User: What kind of surface does this nanobody cover on its target, a histidine kinase from Flavobacteriaceae, or possibly one domain of it?

Target sequence: MSKHDFESAITKLISLKNSFDVFLKNNASQDSFEKIESDTEFGKAVAEIFNENKDNPNAKNLDFQYKKLIQIANDIQHLKTVNDNTLPDWLEDELEAVFKKIKDLLAILEKELN

Starting nanobody: QVQLQESGGGLVQAGGSLRLSCAASGNIGFTSWTGWYRQAPGKERELVASIFRAGYTAYADSVKGRFTISRDNAKNTVYLQMNSLKPEDTAVYYCAASYWNLGGGGGLGNNRDLYWGQGTQVTVSS

The predicted pose of the binder on its target:
Amino acid sequence: MSKHDFESAITKLISLKNSFDVFLKNNASQDSFEKIESDTEFGKAVAEIFNENKDNPNAKNLDFQYKKLIQIANDIQHLKTVNDNTLPDWLEDELEAVFKKIKDLLAILEKELN
Amino acid sequence: QVQLQESGGGLVQAGGSLRLSCAASGNIGFTSWTGWYRQAPGKERELVASIFRAGYTAYADSVKGRFTISRDNAKNTVYLQMNSLKPEDTAVYYCAASYWNLGGGGGLGNNRDLYWGQGTQVTVSS
């Protein structure tokens, strides 16, 4: 039975975080948002973990937090279409907290599942 | 699925006020944002105001100071208070909302689930 590859999942999370950093640095442009959408490798890792561990509360929360990341990117893009030039602190704080929570959940799941 | 129903449109004299409502029903998940759009005859639909899950609001320059968006979470209703109306505000007004849907495995793509109302006519006569 193969174990989940949490080292690879963390590498993919770092890649996704870099895509978000580019998105924020480029004032939430459509091109940089499309880069987030096309960075599917972490989402695949989350899906694998969740689908094999559907009753695990930490796997459920990992899936929820990942979907929350994608929704936060949508929120930022939507805000920019209203012609608001400044990102509010609550969005930046929420994004930072979600990435931290995902990292913490991966560490917990690694101990639980491997 | 979520259903959005606008109300409160009508005919009003320039300088007057109207309050639009957007009531949400159905399998309501977590709201990310609700926005008001408008479309005048022969023009593209434009976003005029939005309210986000934390209560932050944003407005197009053309309506700042005249329009106010607000939310009543107990009623799942978003309002657009429109004051100092001008003939150029004449349009069909639509509400739209983005909601999270919980559960399932990780998505490989964008889950932009936008839900739209059917629209309410606002006519401002000079």

Reply: The surface is mostly helical, with a few loop residues, and mixes charged, polar and hydrophobic side chains. Every structure and binding effect here is a computed prediction, not a measurement. Residues are numbered sequentially along each chain, without an antibody numbering scheme. Each mutant is compared with the working design, the best so far, which is initially the starting nanobody.

User: The starting nanobody has no reliable pose, so its contacts are unknown. What does combining F52E in CDR2 with W100Q, G103W and G107L in CDR3 do to predicted binding?

Reply: Decline. The mutant cannot be placed reliably either, so contacts offer no explanation, and no single mutation can be blamed.

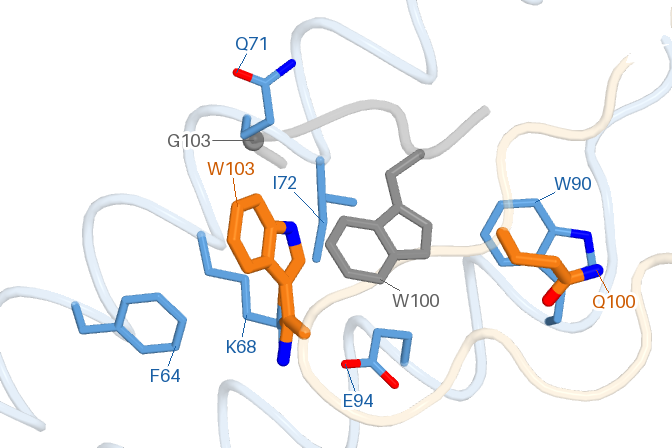
G103W and W100Q are overlaid near target F64, Q71 and W90, with old side chains gray, new ones orange and target residues blue. In every panel, a dashed line is a polar contact in that particular model; some don't hold up in repeat predictions, and the text doesn't count them.

User: How would you rate G105N alone, in CDR3?

Reply: Most likely harmful to predicted binding. Asparagine allows fewer backbone shapes than glycine, but with the pose still unsettled, the cause is unknown. The starting nanobody remains the working design.

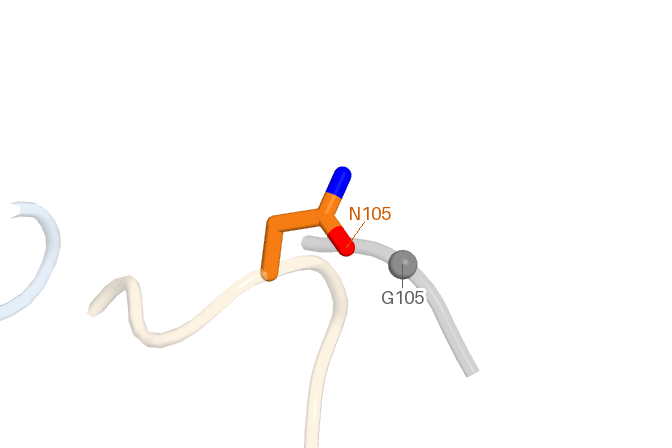
G105N is overlaid on the old binder, with no target residue close enough to draw.

User: Does S50T in CDR2, together with L108F in CDR3, enhance binding?

Reply: Yes, predicted binding is greatly enhanced, and a credible pose emerges. Binder T50 hydrogen-bonds to target H78 and rests against it, while binder F108 lies against target Y66. Threonine keeps serine's hydroxyl and adds a methyl, which may suit the histidine ring, and phenylalanine offers a broad nonpolar face. Their contributions cannot be separated, and both enter the working design.

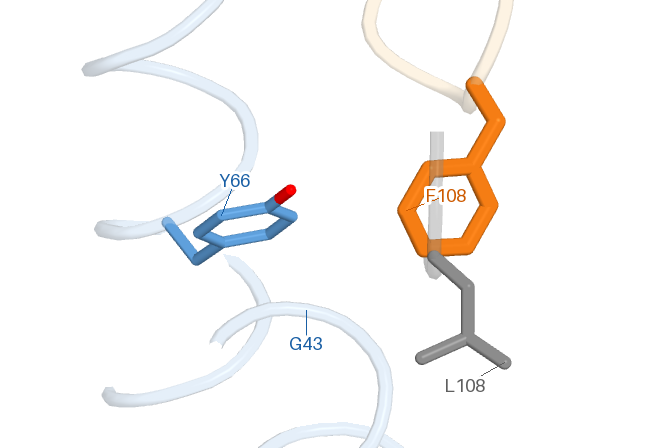
L108F is overlaid on the old binder beside target G43 and Y66.

User: Binder S32 in CDR1 touches target Q71 and hydrogen-bonds to D75, while binder T50 holds target H78. Would swapping in S32K and T50N be an upgrade?

Reply: No, a large predicted downgrade, and the pose becomes uncertain again. Lysine may be too long for serine's space, and asparagine lacks threonine's methyl, so either could be responsible.

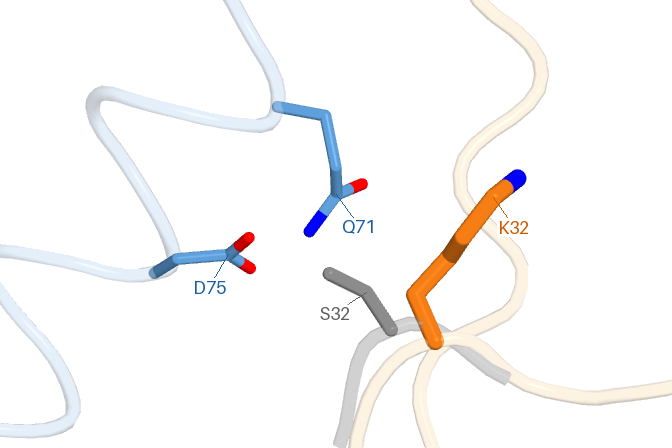
S32K is laid onto the earlier pose beside target Q71 and D75.

User: Binder A58 in CDR2 just grazes target L79 and V82. How does A58Q compare with the working design in affinity?

Reply: It is predicted to fall far short, with no dependable pose. Alanine probably fits where a longer, polar side chain cannot settle against these hydrophobic residues. A light contact need not mean spare room.

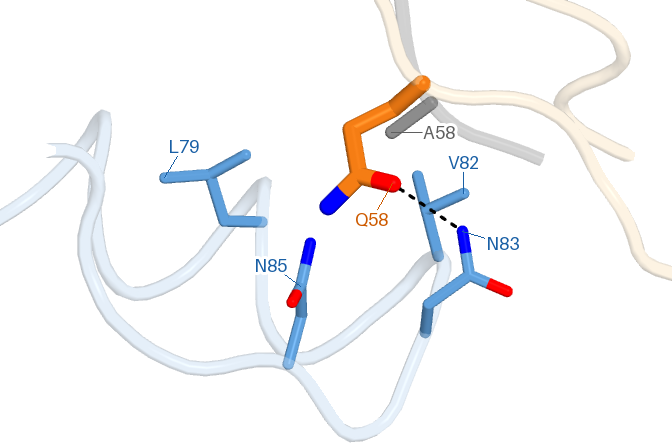
A58Q is shown with target L79, V82, N83 and N85.

User: In CDR3, G106 brushes target K67, and N110 has no lasting contact. With G106Q and N110S, is binding tightened or loosened?

Reply: Seemingly neither, as modelled. Neither new side chain engages the target steadily, which may explain the tolerance. Elsewhere, binder S32 gains a hydrogen bond to target Q71, and binder W33 loses its packing against target D75. Neither mutation is kept.

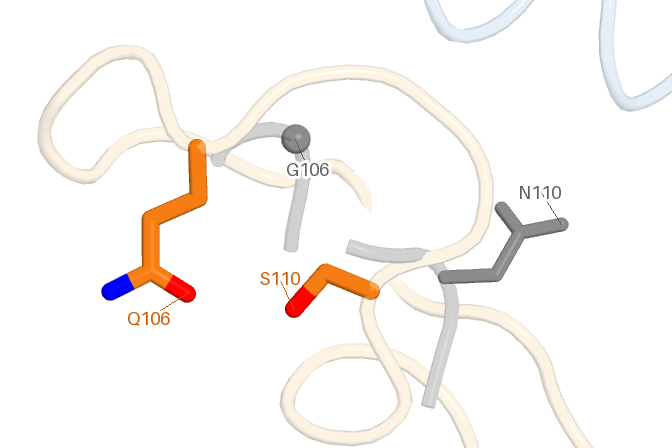
G106Q and N110S are overlaid on the old binder, with no target residue within drawing range.

User: Binder A54 in CDR2 sits against target W90. What verdict describes the predicted effect of A54N?

Reply: Improvement. N54 lies against the same tryptophan, while binder L47 and L102 lose their packing with target T81 and F64, respectively. These contacts do not explain the gain, but A54N joins the working design.

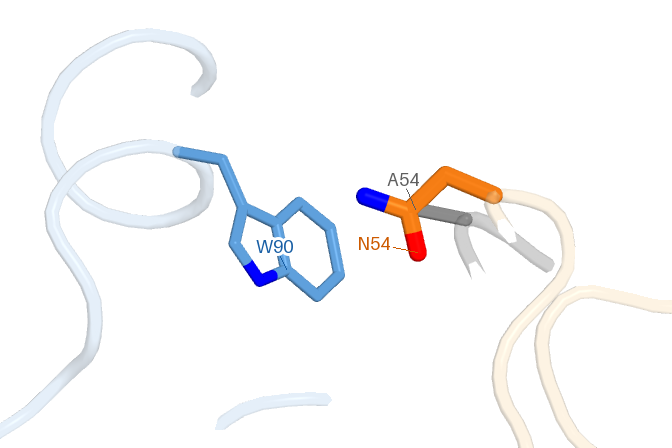
A54N is shown beside target W90.

User: In CDR2, F52 nestles among target D75, H78, L79 and W90, and binder Y56 meets target L79, P88 and W90. Rate F52Y with Y56F.

Reply: Very harmful, most likely, going by the prediction. Binder Y52 hydrogen-bonds to target H78 and the L79 backbone but stops packing against H78. Binder F56 keeps the tyrosine's partners, and binder W33 loses its contact with target D75. The added hydroxyl may disturb a close fit despite its hydrogen bonds, though the hydroxyl removed at position 56 could matter too.

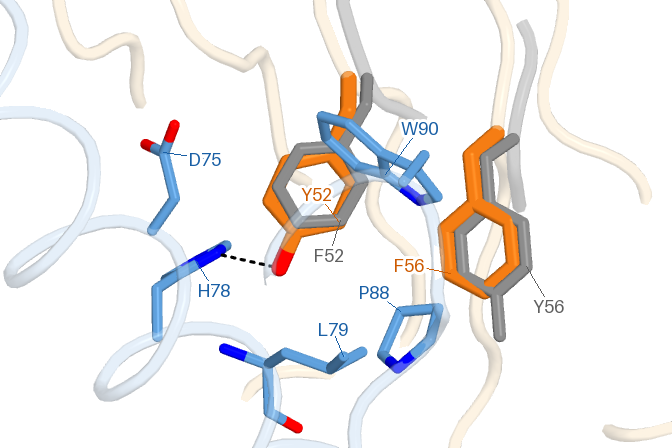
F52Y and Y56F are shown with target D75, H78, L79, P88 and W90.

User: Binder S32 contacts target Q71 and D75, and its CDR1 neighbour W33 hydrogen-bonds to target N74 and leans on D75 and H78. The backbone of Y59 in CDR2 bonds to target N83, and S98 in CDR3 to target Q71. Does combining S32D, W33F, Y59F and S98G enhance binding?

Reply: No, it sharply reduces predicted binding and leaves no trustworthy pose. Aspartate would put a negative charge beside target D75, while W33F and S98G remove hydrogen-bonding groups. Any of these could contribute.

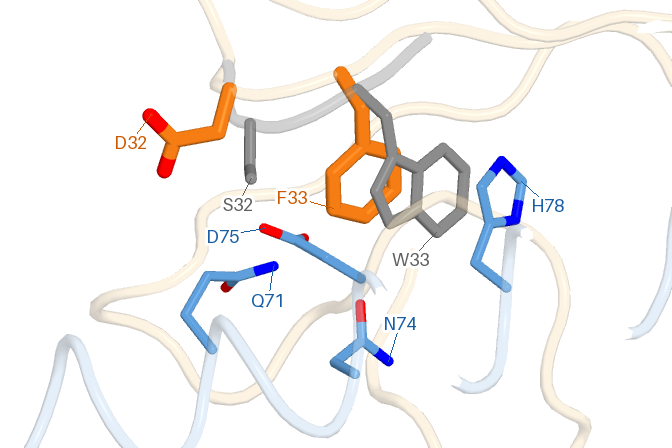
W33F and S32D are laid onto the earlier pose near target Q71, N74, D75 and H78.

User: Suppose F52H alone replaces the binder ring lying against target D75, H78, L79 and W90. Is that an upgrade?

Reply: No, a major downgrade in computed binding. Of those partners, H52 retains only W90, and binder W33 shifts its hydrogen bond from target N74 to D75. The smaller, more polar ring probably fills this patch less well than phenylalanine.

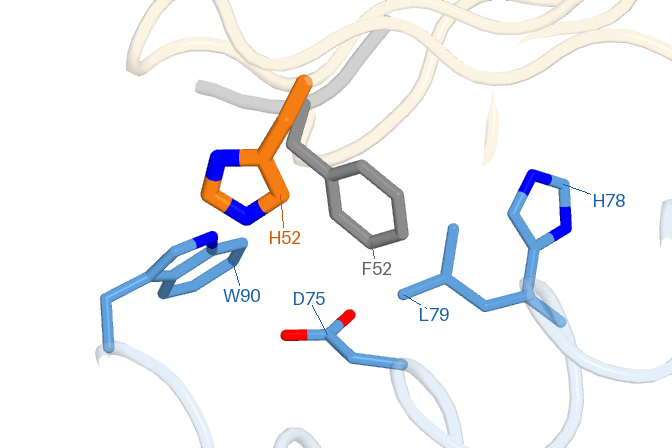
F52H is shown among target D75, H78, L79 and W90.

User: In CDR3, S98 hydrogen-bonds to target Q71, while binder N101 and G104 skim target K67 and binder L102 has no stable partner. How does a mutant with S98Q, N101P, L102T and G104P compare in affinity?

Reply: It is predicted to outperform the working design, and replaces it. Binder Q98 hydrogen-bonds to target Q71 and N74. P101 settles against target F64, K67, K68 and Q71; P104 meets target F50 and K60; and T102 grazes target F64. Binder W100 also gains packing with target I72, and the G105 backbone bonds to target D63, although binder W33 lets go of target N74 and D75. Glutamine reaches farther than serine, and the prolines may stiffen the loop while adding nonpolar surface, but the credit belongs to the set.

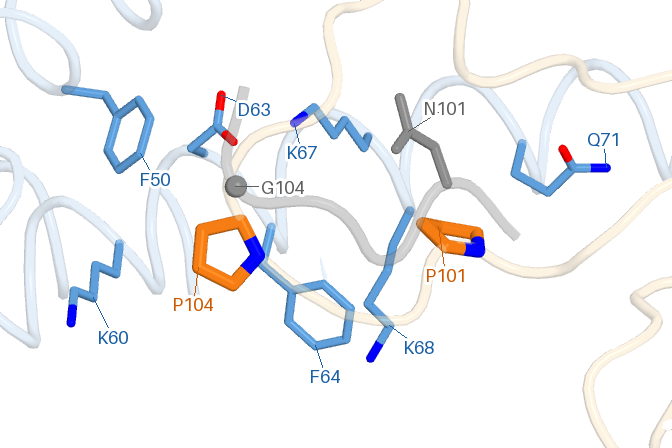
N101P and G104P are shown with target F50, K60, F64, K67, K68 and Q71.

User: Binder W33 now rests only on target H78. Does W33L tighten or loosen binding?

Reply: It loosens it, by the look of the prediction. L33 touches target D75 and H78, and the binder's G105 backbone gains a bond to target K67. However, binder F52 loses its packing with target H78, and binder Y56 with target L79. The bulky tryptophan may help position these CDR2 rings.

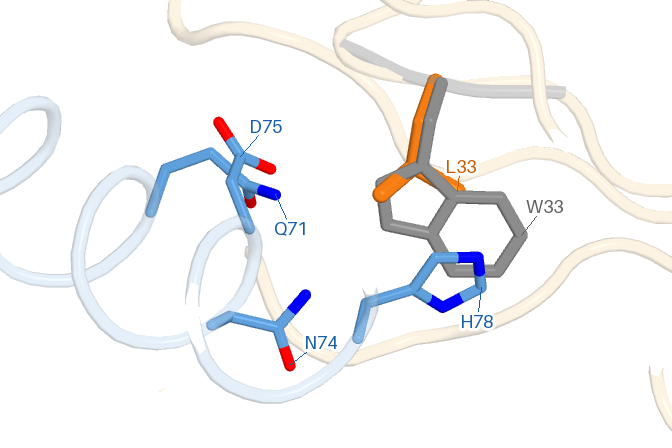
W33L is shown with target Q71, N74, D75 and H78.

User: G107 in CDR3 makes only glancing contact with target K67. What is the predicted effect of G107R?

Reply: None. The arginine finds no steady partner and probably faces solvent, so the working design keeps glycine.

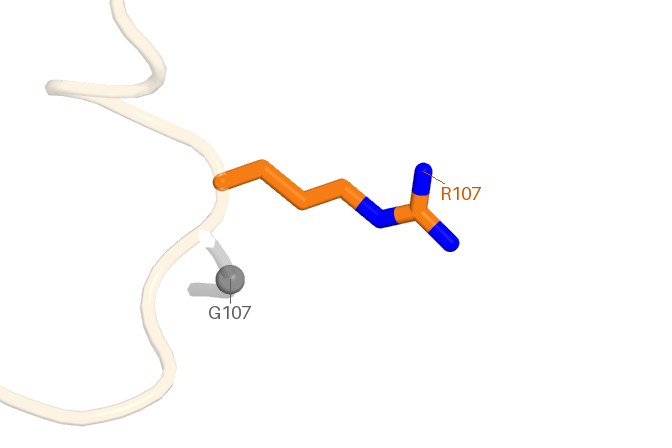
G107R is overlaid on the old binder, with no target residue near enough to show.

User: R112 in CDR3 forms a salt bridge with target E37. How do you rate R112V?

Reply: Most likely neutral for predicted binding. Valine gives up the bridge and makes no lasting contact in its place. That charge pair seems to contribute little, perhaps because water competes for both partners. R112 stays.

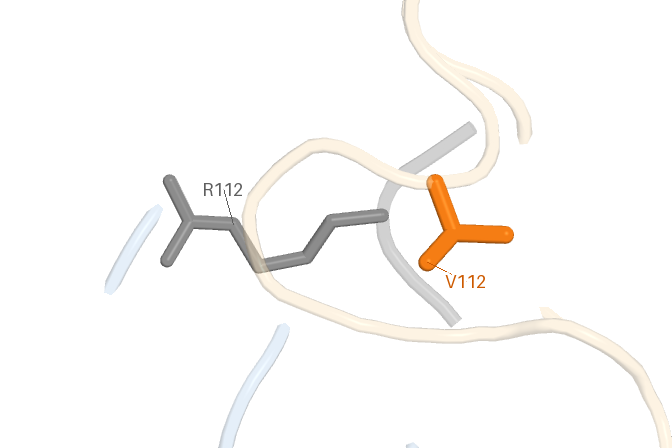
R112V is overlaid on the old binder, with no target residue close enough to appear.

User: In CDR3, Q98 hydrogen-bonds to target Q71 and N74, while binder N111 has no regular contact. Does Q98L with N111Y enhance binding?

Reply: No, it reduces modelled binding. L98 touches the same residues but its side chain cannot hydrogen-bond. Y111 gains packing with target Y66, K67 and I70, while binder R53 comes off target W90. The lost polar bonds may outweigh the added surface, though neither mutation is isolated.

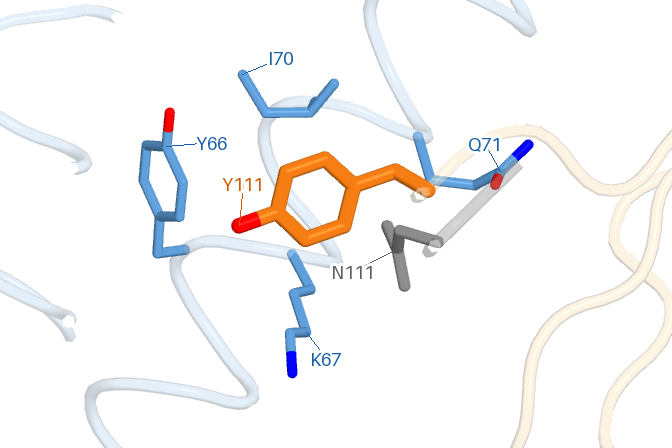
N111Y is shown with target Y66, K67, I70 and Q71.

User: Binder S32 still touches target Q71 and hydrogen-bonds to D75. Would S32K by itself be an upgrade?

Reply: No, a steep predicted downgrade. K32 hydrogen-bonds to target Q71 and forms a salt bridge with D75, but R53 in CDR2 loses its bridges to target D75 and E94 and its packing against W90. The lysine appears to displace a better-connected arginine, so an attractive new charge pair can cost more than it brings.

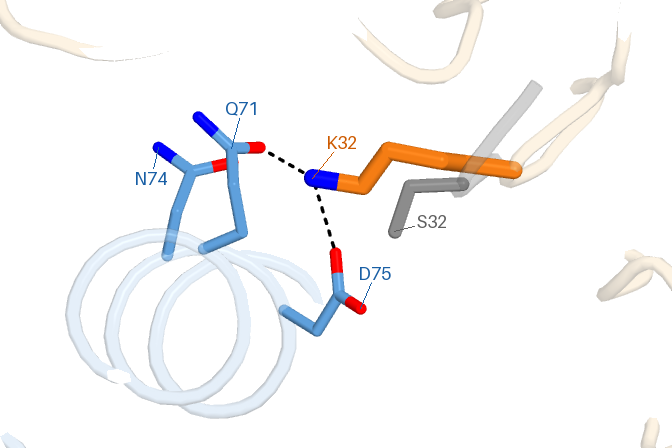
S32K is shown with target Q71, N74 and D75.

User: In CDR3, P104 lies against target F50 and K60, and binder G107 brushes target K67. How does P104S with G107K compare in affinity?

Reply: It closely matches the working design in predicted affinity and is not adopted. S104 touches target F50 and D63, while K107 has no consistent partner. Proline therefore seems dispensable at position 104.

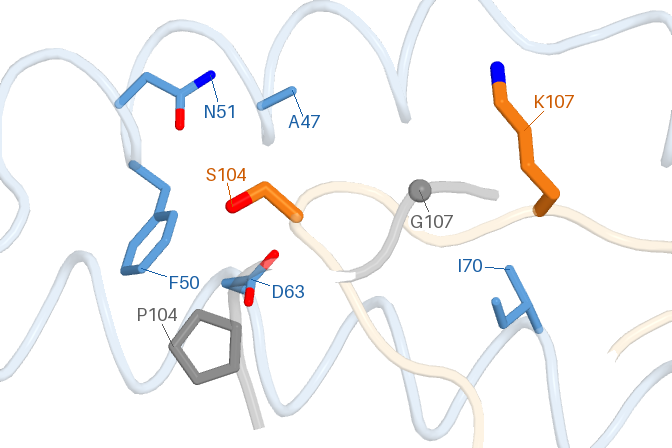
P104S and G107K are overlaid on the old binder near target A47, F50, N51, D63 and I70.

User: Binder T50 holds target H78, and binder F52 covers target D75, H78, L79 and W90. The binder's G105 backbone bonds to target D63, and its F108 now meets target I70. With T50N, F52N, G105I and F108N, is binding tightened or loosened?

Reply: Greatly loosened, by the look of the prediction, and the pose is no longer reliable. Replacing aromatic rings with asparagine probably removes useful packing, and isoleucine may strain the loop, but the individual effects are unresolved.

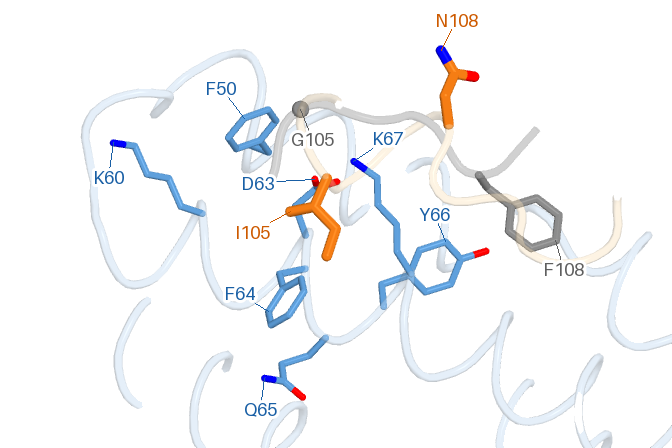
G105I and F108N are laid onto the earlier pose near target F50, K60, D63, F64, Y66 and K67.

User: Which design comes out best overall?

Reply: The one carrying S50T, A54N, S98Q, N101P, L102T, G104P and L108F. It is predicted to bind far better than the starting nanobody, with a confidently modelled interface.

Final sequence: QVQLQESGGGLVQAGGSLRLSCAASGNIGFTSWTGWYRQAPGKERELVATIFRNGYTAYADSVKGRFTISRDNAKNTVYLQMNSLKPEDTAVYYCAAQYWPTGPGGGFGNNRDLYWGQGTQVTVSS

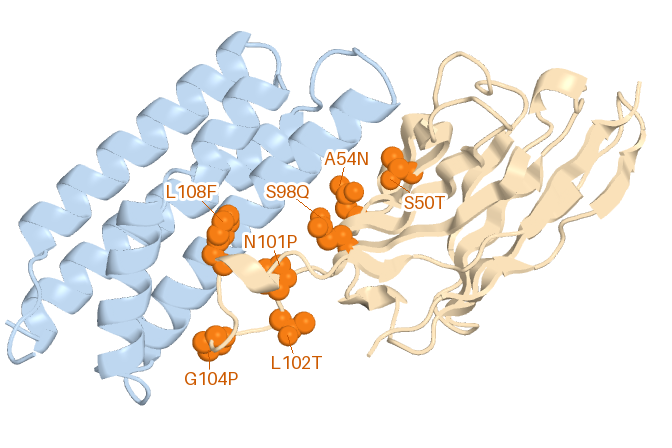
The whole final complex shows the target in pale blue and the binder in pale orange, with side chains that differ from the start as orange spheres.

User: What does this target want from a binder?

Reply: The predictions favor close aromatic packing around target H78, L79 and W90, supplied by binder F52, W33 and Y56. Nearby, they favor threonine at binder position 50, asparagine at 54 and a small residue at 58. At target D75, they favor a small polar residue at binder position 32, apparently leaving R53 free to bridge target D75 and E94.

Along target F64 to N74, the favored CDR3 offers hydrogen bonds from Q98 and nonpolar surface from W100, P101 and F108, though none of these is tested alone. Binder positions 104, 106, 107, 110 and 112 accept some substitutions without predicted gain. The changes to avoid are lysine at 32, leucine at 33, glutamine at 58 and more polar replacements for F52, even when they offer a new hydrogen bond or salt bridge.